Side-chain swaps in a nanobody against a DUF1795 domain-containing protein

A binder at this site must cover nonpolar surface while accommodating the charged and polar groups scattered through it, which are costly to strip of water. The target is a DUF1795 domain-containing protein from Eubacteriales, and the site spans helix, strands and loops. All structures and changes in binding described here come from computation, not experiment.

Target sequence: MFRFNRGNLAEQDFHQPNHLQKIVSEEYHLIPFQVYGVSILHPDTWQIYVNPSKSFAFHDGFAKIDRSADKHSPDQASLSLRWAKLKKETTIDEYMQEIQVQYKRKQKKNRKDRFEIVSIEPVDGLPHKAYLMHSSIRANHSVYRSFGKEETILSLQLTTYCDVTKRLVIASIASTPEDFKQKEEMYKKILFSLTCH

Starting nanobody: QVQLVESGGGLVQAGGSLRLSCAASGILFPLYEMAWYRQDPGKQRALVARIFFAGDTDYDDSVKGRFTISRDNAKNTVHLQMNSLKPEDTAVYYCNADFFDRIFDYWGQGTQVTVSS

This is the structural model for those sequences.
Amino acid sequence: MFRFNRGNLAEQDFHQPNHLQKIVSEEYHLIPFQVYGVSILHPDTWQIYVNPSKSFAFHDGFAKIDRSADKHSPDQASLSLRWAKLKKETTIDEYMQEIQVQYKRKQKKNRKDRFEIVSIEPVDGLPHKAYLMHSSIRANHSVYRSFGKEETILSLQLTTYCDVTKRLVIASIASTPEDFKQKEEMYKKILFSLTCH
Amino acid sequence: QVQLVESGGGLVQAGGSLRLSCAASGILFPLYEMAWYRQDPGKQRALVARIFFAGDTDYDDSVKGRFTISRDNAKNTVHLQMNSLKPEDTAVYYCNADFFDRIFDYWGQGTQVTVSS
């Protein structure tokens, strides 16, 4: 079992009025995105992207909701929302176990790419079985979308199984370590707003 | 220890059919997006067809209506039924298994498909 406690102990320049006002404004303007019974809050300044060439239906689909900034902005973030009907021969526990098995294999084979599961914890108090995973991925050449500064990507992922719709529903936020130092509590609020029916 | 083994390639006349198969081991197969890619000499691999673990499918426009991807989770296999083959379908075809948004993906060695006029 992996466990990691991250305190929000940011010692940023919160004494500067403009910096504090900017952070508070972005964090408090959360609005819903809803499709086929799946819903999640997101900042109203982020752009919604749906790939028209990919299935976007009740049984399988995705949406991407990104911070609207050019590639020179120091703070990029991406919210991914995915859903897929889980066939009866597989379970959410098997999904989470496969992630762990394959991460361990990657760690053994590739010293230049650092793949780390920081923690996986079951989430209590939600209406459906769920897991919260913290992970860190450092790749030399863009396994993920480029964020303009570092190849290190942190990810906070909520994976849930909806027993009403029989769907695995996955929400994840990926961003830089610096962005997570400032905004992790807002990102948790976004992820925990997920509803799946 | 992850292996993807393709079979079913070969030489066929235009208008004919082939069925490609890919057998997977070392993965929890039902959770993987499976796909067939093709590669022409000197070019990058291009998607031909994919099947998501929920069963939805996606095809390159050039093969829609002629090719069908399917999977058998009990046998850990994915298939590409290739009908009405054309000489431009000649390529090396690769099986691909993708898990967790391309963080974990695997490739077969490829199988040659040659369509003569």
């Amino acid at each position: 079992m992996f466990r990691f406690n991250r305190g929000n102990l940011a010692e940023q320049d919160f004494h500067q009025p403009n910096h504090l006002q900017k952070i508070v404004s972005e964090e408090y303007h959360l609005i819903p995105f809803q499709v086929y019974g799946v819903s999640i809050l997101h900042p109203d300044t982020w752009q919604i992207y749906v790939n028209p060439s990919k299935s976007f239906a009740f049984h399988d689909g995705f949406a991407k909701i990104d911070r609207s900034a050019d590639k020179h902005s120091p703070d990029q973030a991406s919210l991914s929302l995915r859903w897929a009907k889980l066939k009866k021969e597989t379970t959410i526990d098997e999904y989470m176990q496969e992630i762990q098995v394959q991460y361990k294999r990657k760690q053994k084979k590739n010293r230049k790419d650092r793949f780390e599961i920081v923690s996986i914890e079951p989430v209590d108090g939600l209406p459906h079985k769920a897991y919260l995973m913290h992970s860190s991925i450092r790749a030399n050449h863009s396994v993920y979308r480029s964020f303009g500064k570092e190849e290190t990507i942190l990810s906070l992922q909520l994976t849930t199984y909806c027993d009403v719709t029989k769907r695995l529903v996955i929400a994840s936020i990926a961003s830089t370590p610096e962005d997570f130092k400032q905004k992790e509590e807002m990102y948790k609020k976004i992820l925990f707003s997920l509803t799946c029916h | 220890q992850v292996q993807l083994v393709e079979s079913g390639g070969g030489l066929v006349q235009a208008g004919g059919s082939l069925r490609l198969s890919c057998a997977a081991s070392g993965i929890l197969f039902p959770l993987y997006e499976m796909a067939w890619y093709r590669q022409d000499p000197g070019k990058q691999r291009a998607l031909v067809a994919r099947i998501f673990f929920a069963g939805d499918t996606d095809y390159d426009d050039s093969v829609k209506g002629r090719f069908t991807i399917s999977r058998d989770n009990a046998k850990n296999t994915v298939h590409l039924q290739m009908n009405s083959l054309k000489p431009e379908d000649t390529a090396v075809y690769y099986c691909n298994a993708d898990f967790f948004d391309r963080i974990f993906d695997y490739w077969g060695q490829g199988t040659q498909v040659t369509v003569s006029s």

Residues are numbered sequentially along each chain, not by an antibody scheme. Each step alters the current lead, the best nanobody so far, and is judged against it.

Step 1. Tyr32Arg replaces a CDR1 tyrosine that lies against target Glu98 and hydrogen-bonds to it. Predicted affinity is much lower, and the starting design remains the current lead. The variant cannot be placed reliably on the target, so its contacts are unknown. Arginine could in principle pair with glutamate, but apparently cannot stand in for the ring and its hydroxyl.

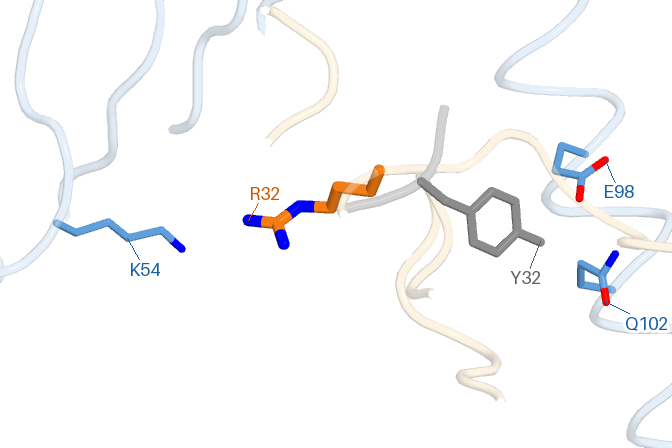
Tyr32Arg is overlaid on the earlier pose, with the old side chain in gray, the new one in orange, and target Lys54, Glu98 and Gln102 in blue. Only one of the repeated predictions is pictured each time, with dashes for its possible hydrogen bonds; the description keeps to bonds found in a majority of the models.

Step 2. Pro30Ser in CDR1, Ala54Gly and Asp56Ser in CDR2, and Phe100Asn in CDR3 are made together. The proline and alanine only graze the target, the aspartate hydrogen-bonds to target Ser55 close to target Asp60, and the phenylalanine rests on target Ile99, Met133 and Gln157. The combination comes out ahead in the prediction and becomes the current lead. Ser30 hydrogen-bonds to target Thr90, the Gly54 backbone to target Asp60, and Asn100 to target Tyr95, while Ser56 keeps the bond to target Ser55. New hydrogen bonds and relief of charge repulsion may outweigh the loss of binder Asp101's salt bridge to target Arg82, though no single swap can be credited.

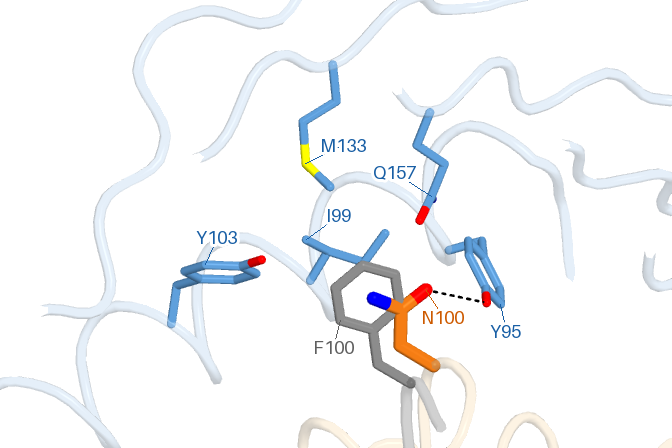
Phe100Asn is shown among target Tyr95, Ile99, Tyr103, Met133 and Gln157.

Step 3. Asn100Tyr puts a ring back in CDR3, where asparagine bonds to target Tyr95 and touches target Ile99. The swap is predicted to be very harmful and is dropped. Tyrosine reaches target Tyr103, Met133 and Gln157, hydrogen-bonding to the last, but the bond to Tyr95 disappears, as does that between binder Gly54 and target Asp60. Its bulk may shift the nanobody at the expense of contacts elsewhere.

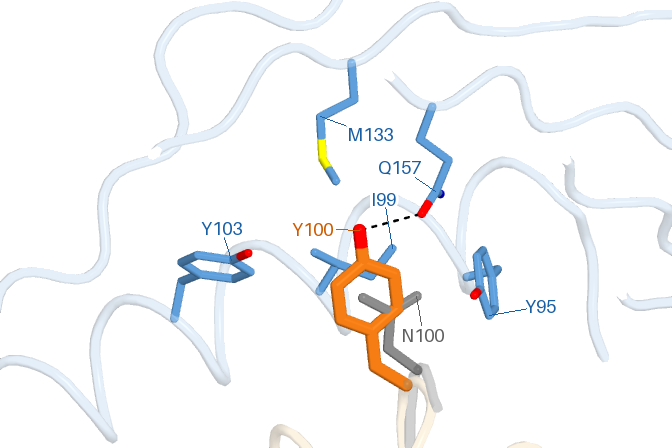
Asn100Tyr is shown with target Tyr95, Ile99, Tyr103, Met133 and Gln157.

Step 4. Glu33Asp shortens a CDR1 acid that makes only marginal contact with target Lys54 and Arg82. Predicted affinity is higher, and the swap is kept. Asp33 forms a salt bridge with target Arg82, and binder Asp58 now meets target Ser53. The shorter chain probably holds the same charge in a better position.

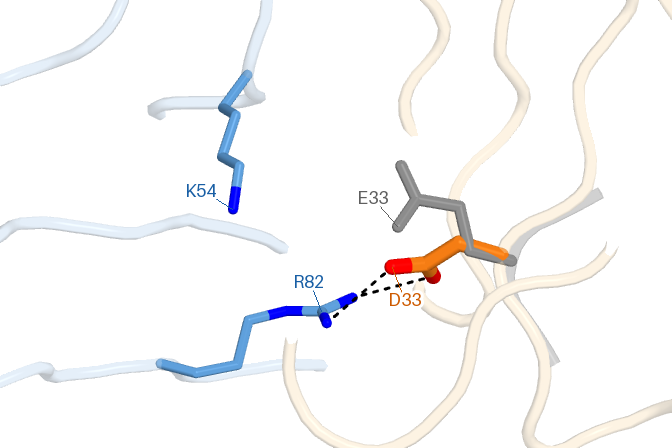
Glu33Asp is shown beside target Lys54 and Arg82.

Step 5. Leu31Gln and Asp33Glu in CDR1 accompany Gly55Arg in CDR2 and Asp105Ser in CDR3. The leucine sits against target Thr90 and Tyr95, Asp33 pairs with target Arg82, and the other two hardly engage the target. This variant comes out far behind in the prediction, and none of it is retained. Gln31 keeps leucine's neighbors and bonds to the backbone of target Glu94, but Glu33 loses the salt bridge, while Arg55 and Ser105 make little or no contact. Undoing step 4 likely contributes, although the effects cannot be separated.

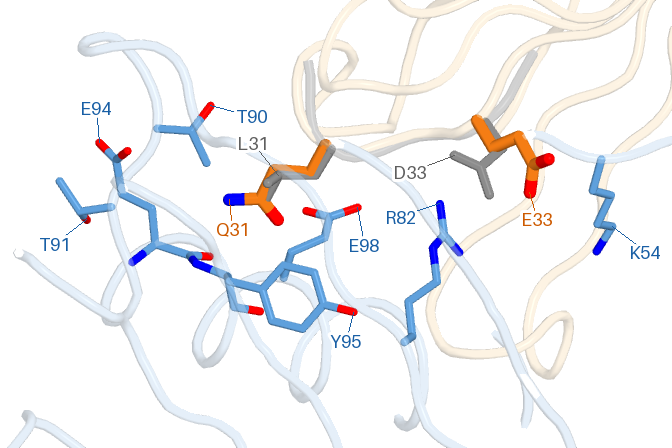
Leu31Gln and Asp33Glu are shown with target Lys54, Arg82, Thr90, Glu94 and Tyr95.

Step 6. Phe99Leu removes a CDR3 ring lying across helical target residues Tyr95, Glu98, Ile99 and Gln102. With predicted affinity much lower, phenylalanine stays. Leucine reaches only Tyr95 and Ile99, and neighboring binder Asn100 loses contact with target Ile99 and its bond to Gln157. The smaller side chain seems unable to span this patch.

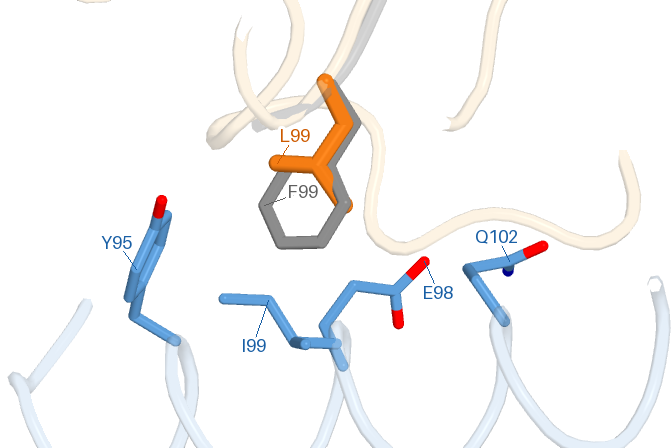
Phe99Leu is shown against target Tyr95, Glu98, Ile99 and Gln102.

Step 7. Ile103Leu moves the branch point of a CDR3 side chain touching target Phe115 and Ile137. The swap is predicted to be harmless but brings no gain, so it is not adopted. Leucine contacts target Tyr103 and Ile137, and its backbone bonds to target Lys106, while binder Asn100 loses contacts. These changes may roughly cancel.

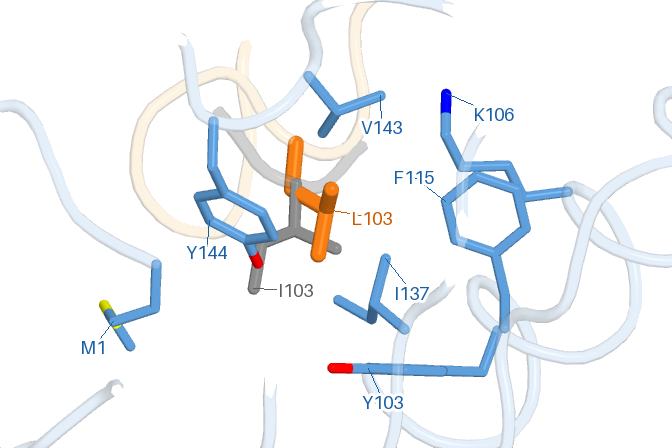
Ile103Leu is shown among target Tyr103, Lys106, Phe115, Ile137 and Tyr144.

Step 8. Leu28Asn alters a CDR1 residue that leans on target Glu94 and Glu98 and bonds to the latter through its backbone. Predicted affinity is essentially unchanged, and the current lead stands. Asparagine preserves both interactions with Glu98, although the Glu94 contact and binder Ser30's bond to target Thr90 are lost. The backbone may matter more here than a nonpolar side chain.

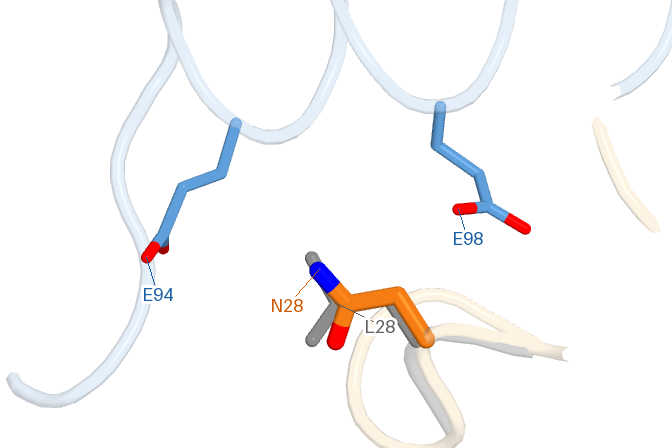
Leu28Asn is shown beside target Glu94 and Glu98.

Step 9. Ile27Asn replaces a CDR1 residue that only brushes target Glu98 and Gln102. It comes out far behind in the prediction and is discarded. Asparagine also makes scant contact, but binder Leu28 and Gly54 lose their backbone bonds to the target, and framework Val2 leaves target Arg105. Isoleucine may support the shape of the loop, and so matter indirectly.

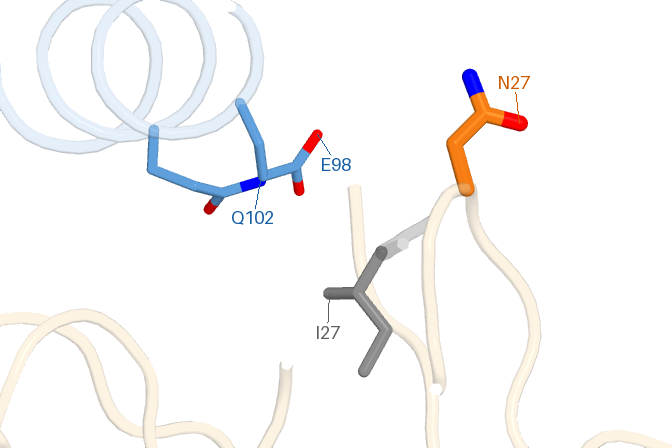
Ile27Asn is shown near target Glu98 and Gln102.

Step 10. Asp105Arg reverses the charge of a CDR3 residue in glancing contact with target Lys106. The swap is predicted to be helpful and joins the current lead. Arginine likewise only skims Lys106, and the contacts do not explain the gain.

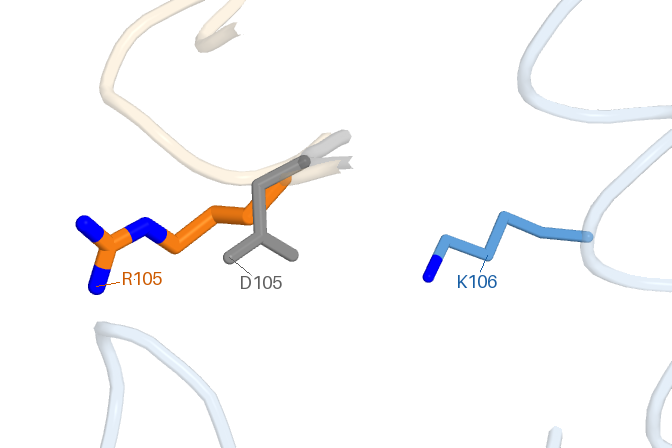
Asp105Arg is shown near target Lys106.

Step 11. Tyr32Ala truncates the CDR1 tyrosine, which now hydrogen-bonds to both Glu98 and Gln102 of the target. Predicted affinity is lower, so tyrosine is retained. Alanine has no persistent contact, and a new backbone bond from binder Gly26 to target Gln102 apparently fails to compensate. Together with step 1, this suggests that the position suits a ring bearing a hydroxyl.

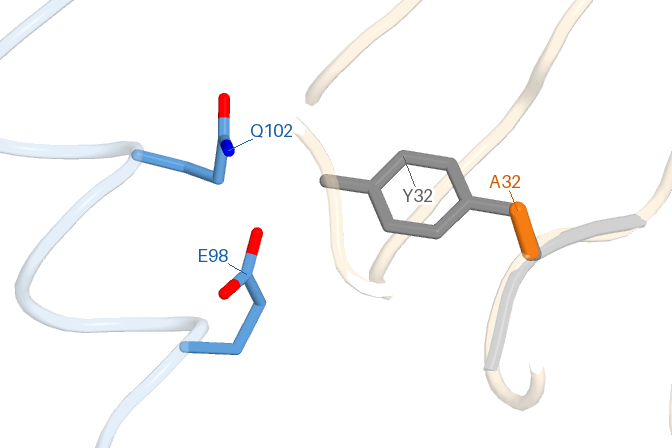
Tyr32Ala is shown with target Glu98 and Gln102.

Step 12. Leu31His introduces a polar ring where the CDR1 leucine meets target Thr90 and Tyr95. The variant comes out behind in the prediction and is set aside. Histidine keeps those neighbors and adds target Leu86, but binder Ser30 loses its bond to target Thr90 and binder Phe99 parts from target Gln102. The ring may nudge nearby residues out of place.

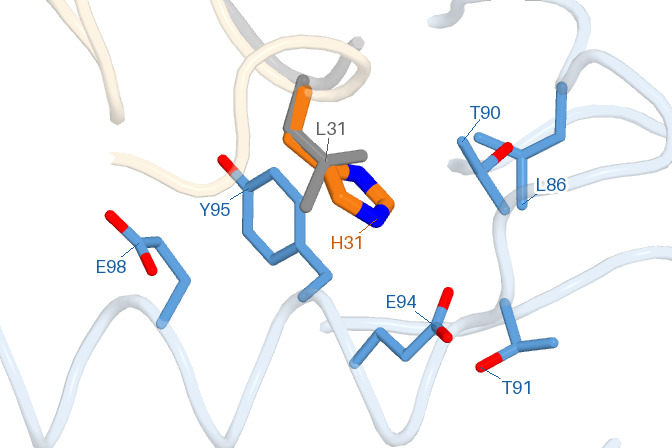
Leu31His is shown among target Leu86, Thr90, Glu94 and Tyr95.

Step 13. Gly54Asn adds a side chain to the CDR2 residue whose backbone bonds to target Asp60. This is predicted to be strongly harmful, and glycine stays. Asparagine instead bonds to the backbone of target His59 and touches target Lys85, while binder Phe52 and Ser56 lose interactions with target Ser55. Making room for it probably displaces the loop.

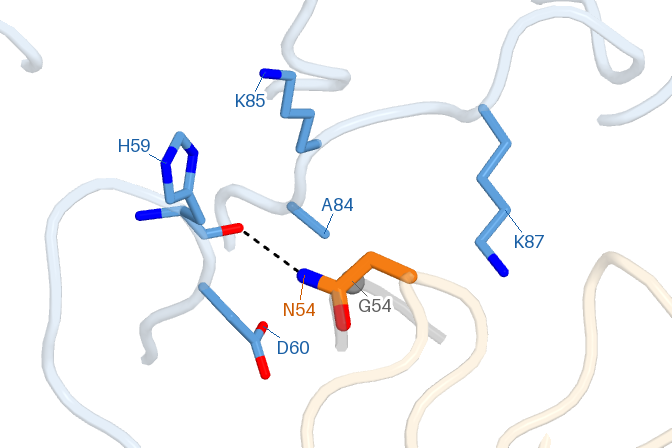
Gly54Asn is shown with target His59, Asp60 and Lys85.

Step 14. Phe104Ser takes away a CDR3 ring nestled against target Gln102, Tyr103 and Lys106. Predicted affinity is lower, and the swap is rejected. Serine touches only Gln102, and binder Asn100 and Asp101 lose their bonds to target Gln157 and Ser80, respectively. The ring likely both covers the helix and steadies CDR3.

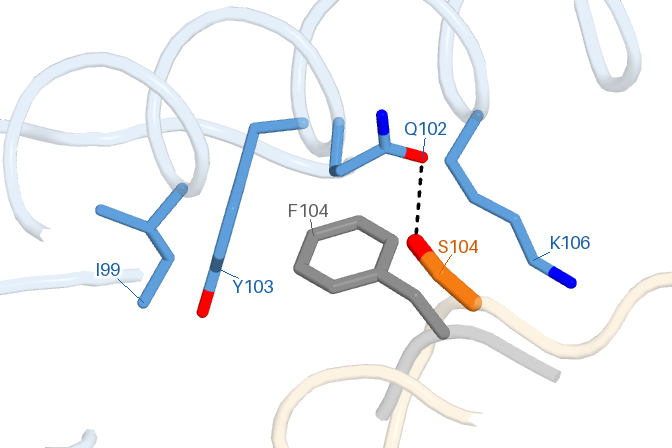
Phe104Ser is shown against target Ile99, Gln102, Tyr103 and Lys106.

Step 15. Phe99Trp enlarges the CDR3 ring that spans target Tyr95, Glu98, Ile99 and Gln102. It comes out far behind in the prediction, leaving the current lead unchanged. Tryptophan keeps all but Gln102, yet binder Asn100 loses its bond to target Tyr95, and binder Tyr106 no longer rests on target Gln102. Since leucine also fares poorly, the space appears matched to phenylalanine.

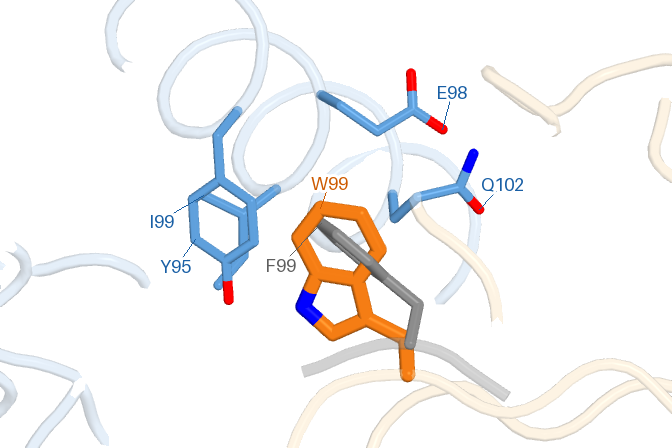
Phe99Trp is shown against target Tyr95, Glu98, Ile99 and Gln102.

The best design is the one reached in step 10, carrying Pro30Ser, Glu33Asp, Ala54Gly, Asp56Ser, Phe100Asn and Asp105Arg. Its modelled interface is confident, and its predicted affinity is much higher than that of the starting nanobody.

Final nanobody: QVQLVESGGGLVQAGGSLRLSCAASGILFSLYDMAWYRQDPGKQRALVARIFFGGSTDYDDSVKGRFTISRDNAKNTVHLQMNSLKPEDTAVYYCNADFNDRIFRYWGQGTQVTVSS

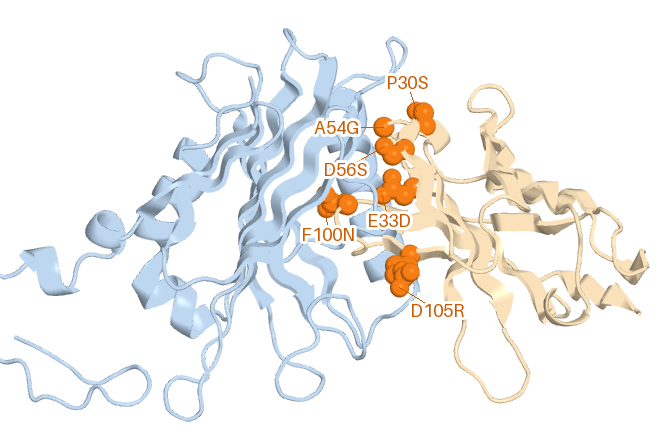
The final complex is shown with the target in pale blue, the binder in pale orange, and side chains that differ from the start as orange spheres.

The predictions favor a binder that lays well-fitted aromatic rings along the target helix: Tyr32, hydrogen-bonded to target Glu98 and Gln102, together with Phe99 and Phe104, flanked by nonpolar Leu31. They also favor a short acid at binder position 33, paired with target Arg82. Small or polar Ser30, Gly54, Ser56 and Asn100 are favored as a group, supplying hydrogen bonds and removing an acid from beside target Asp60. Arginine is preferred to aspartate at binder position 105, for reasons that remain unclear.

Binder positions 28 and 103 tolerate the alternatives tried. The predictions argue against resizing Phe99, removing the rings at 32 or 104, enlarging Gly54, placing tyrosine at 100, or making Ile27 or Leu31 polar. A side chain that gains contacts of its own can still lower predicted affinity, so each swap is best judged by what happens across the whole interface.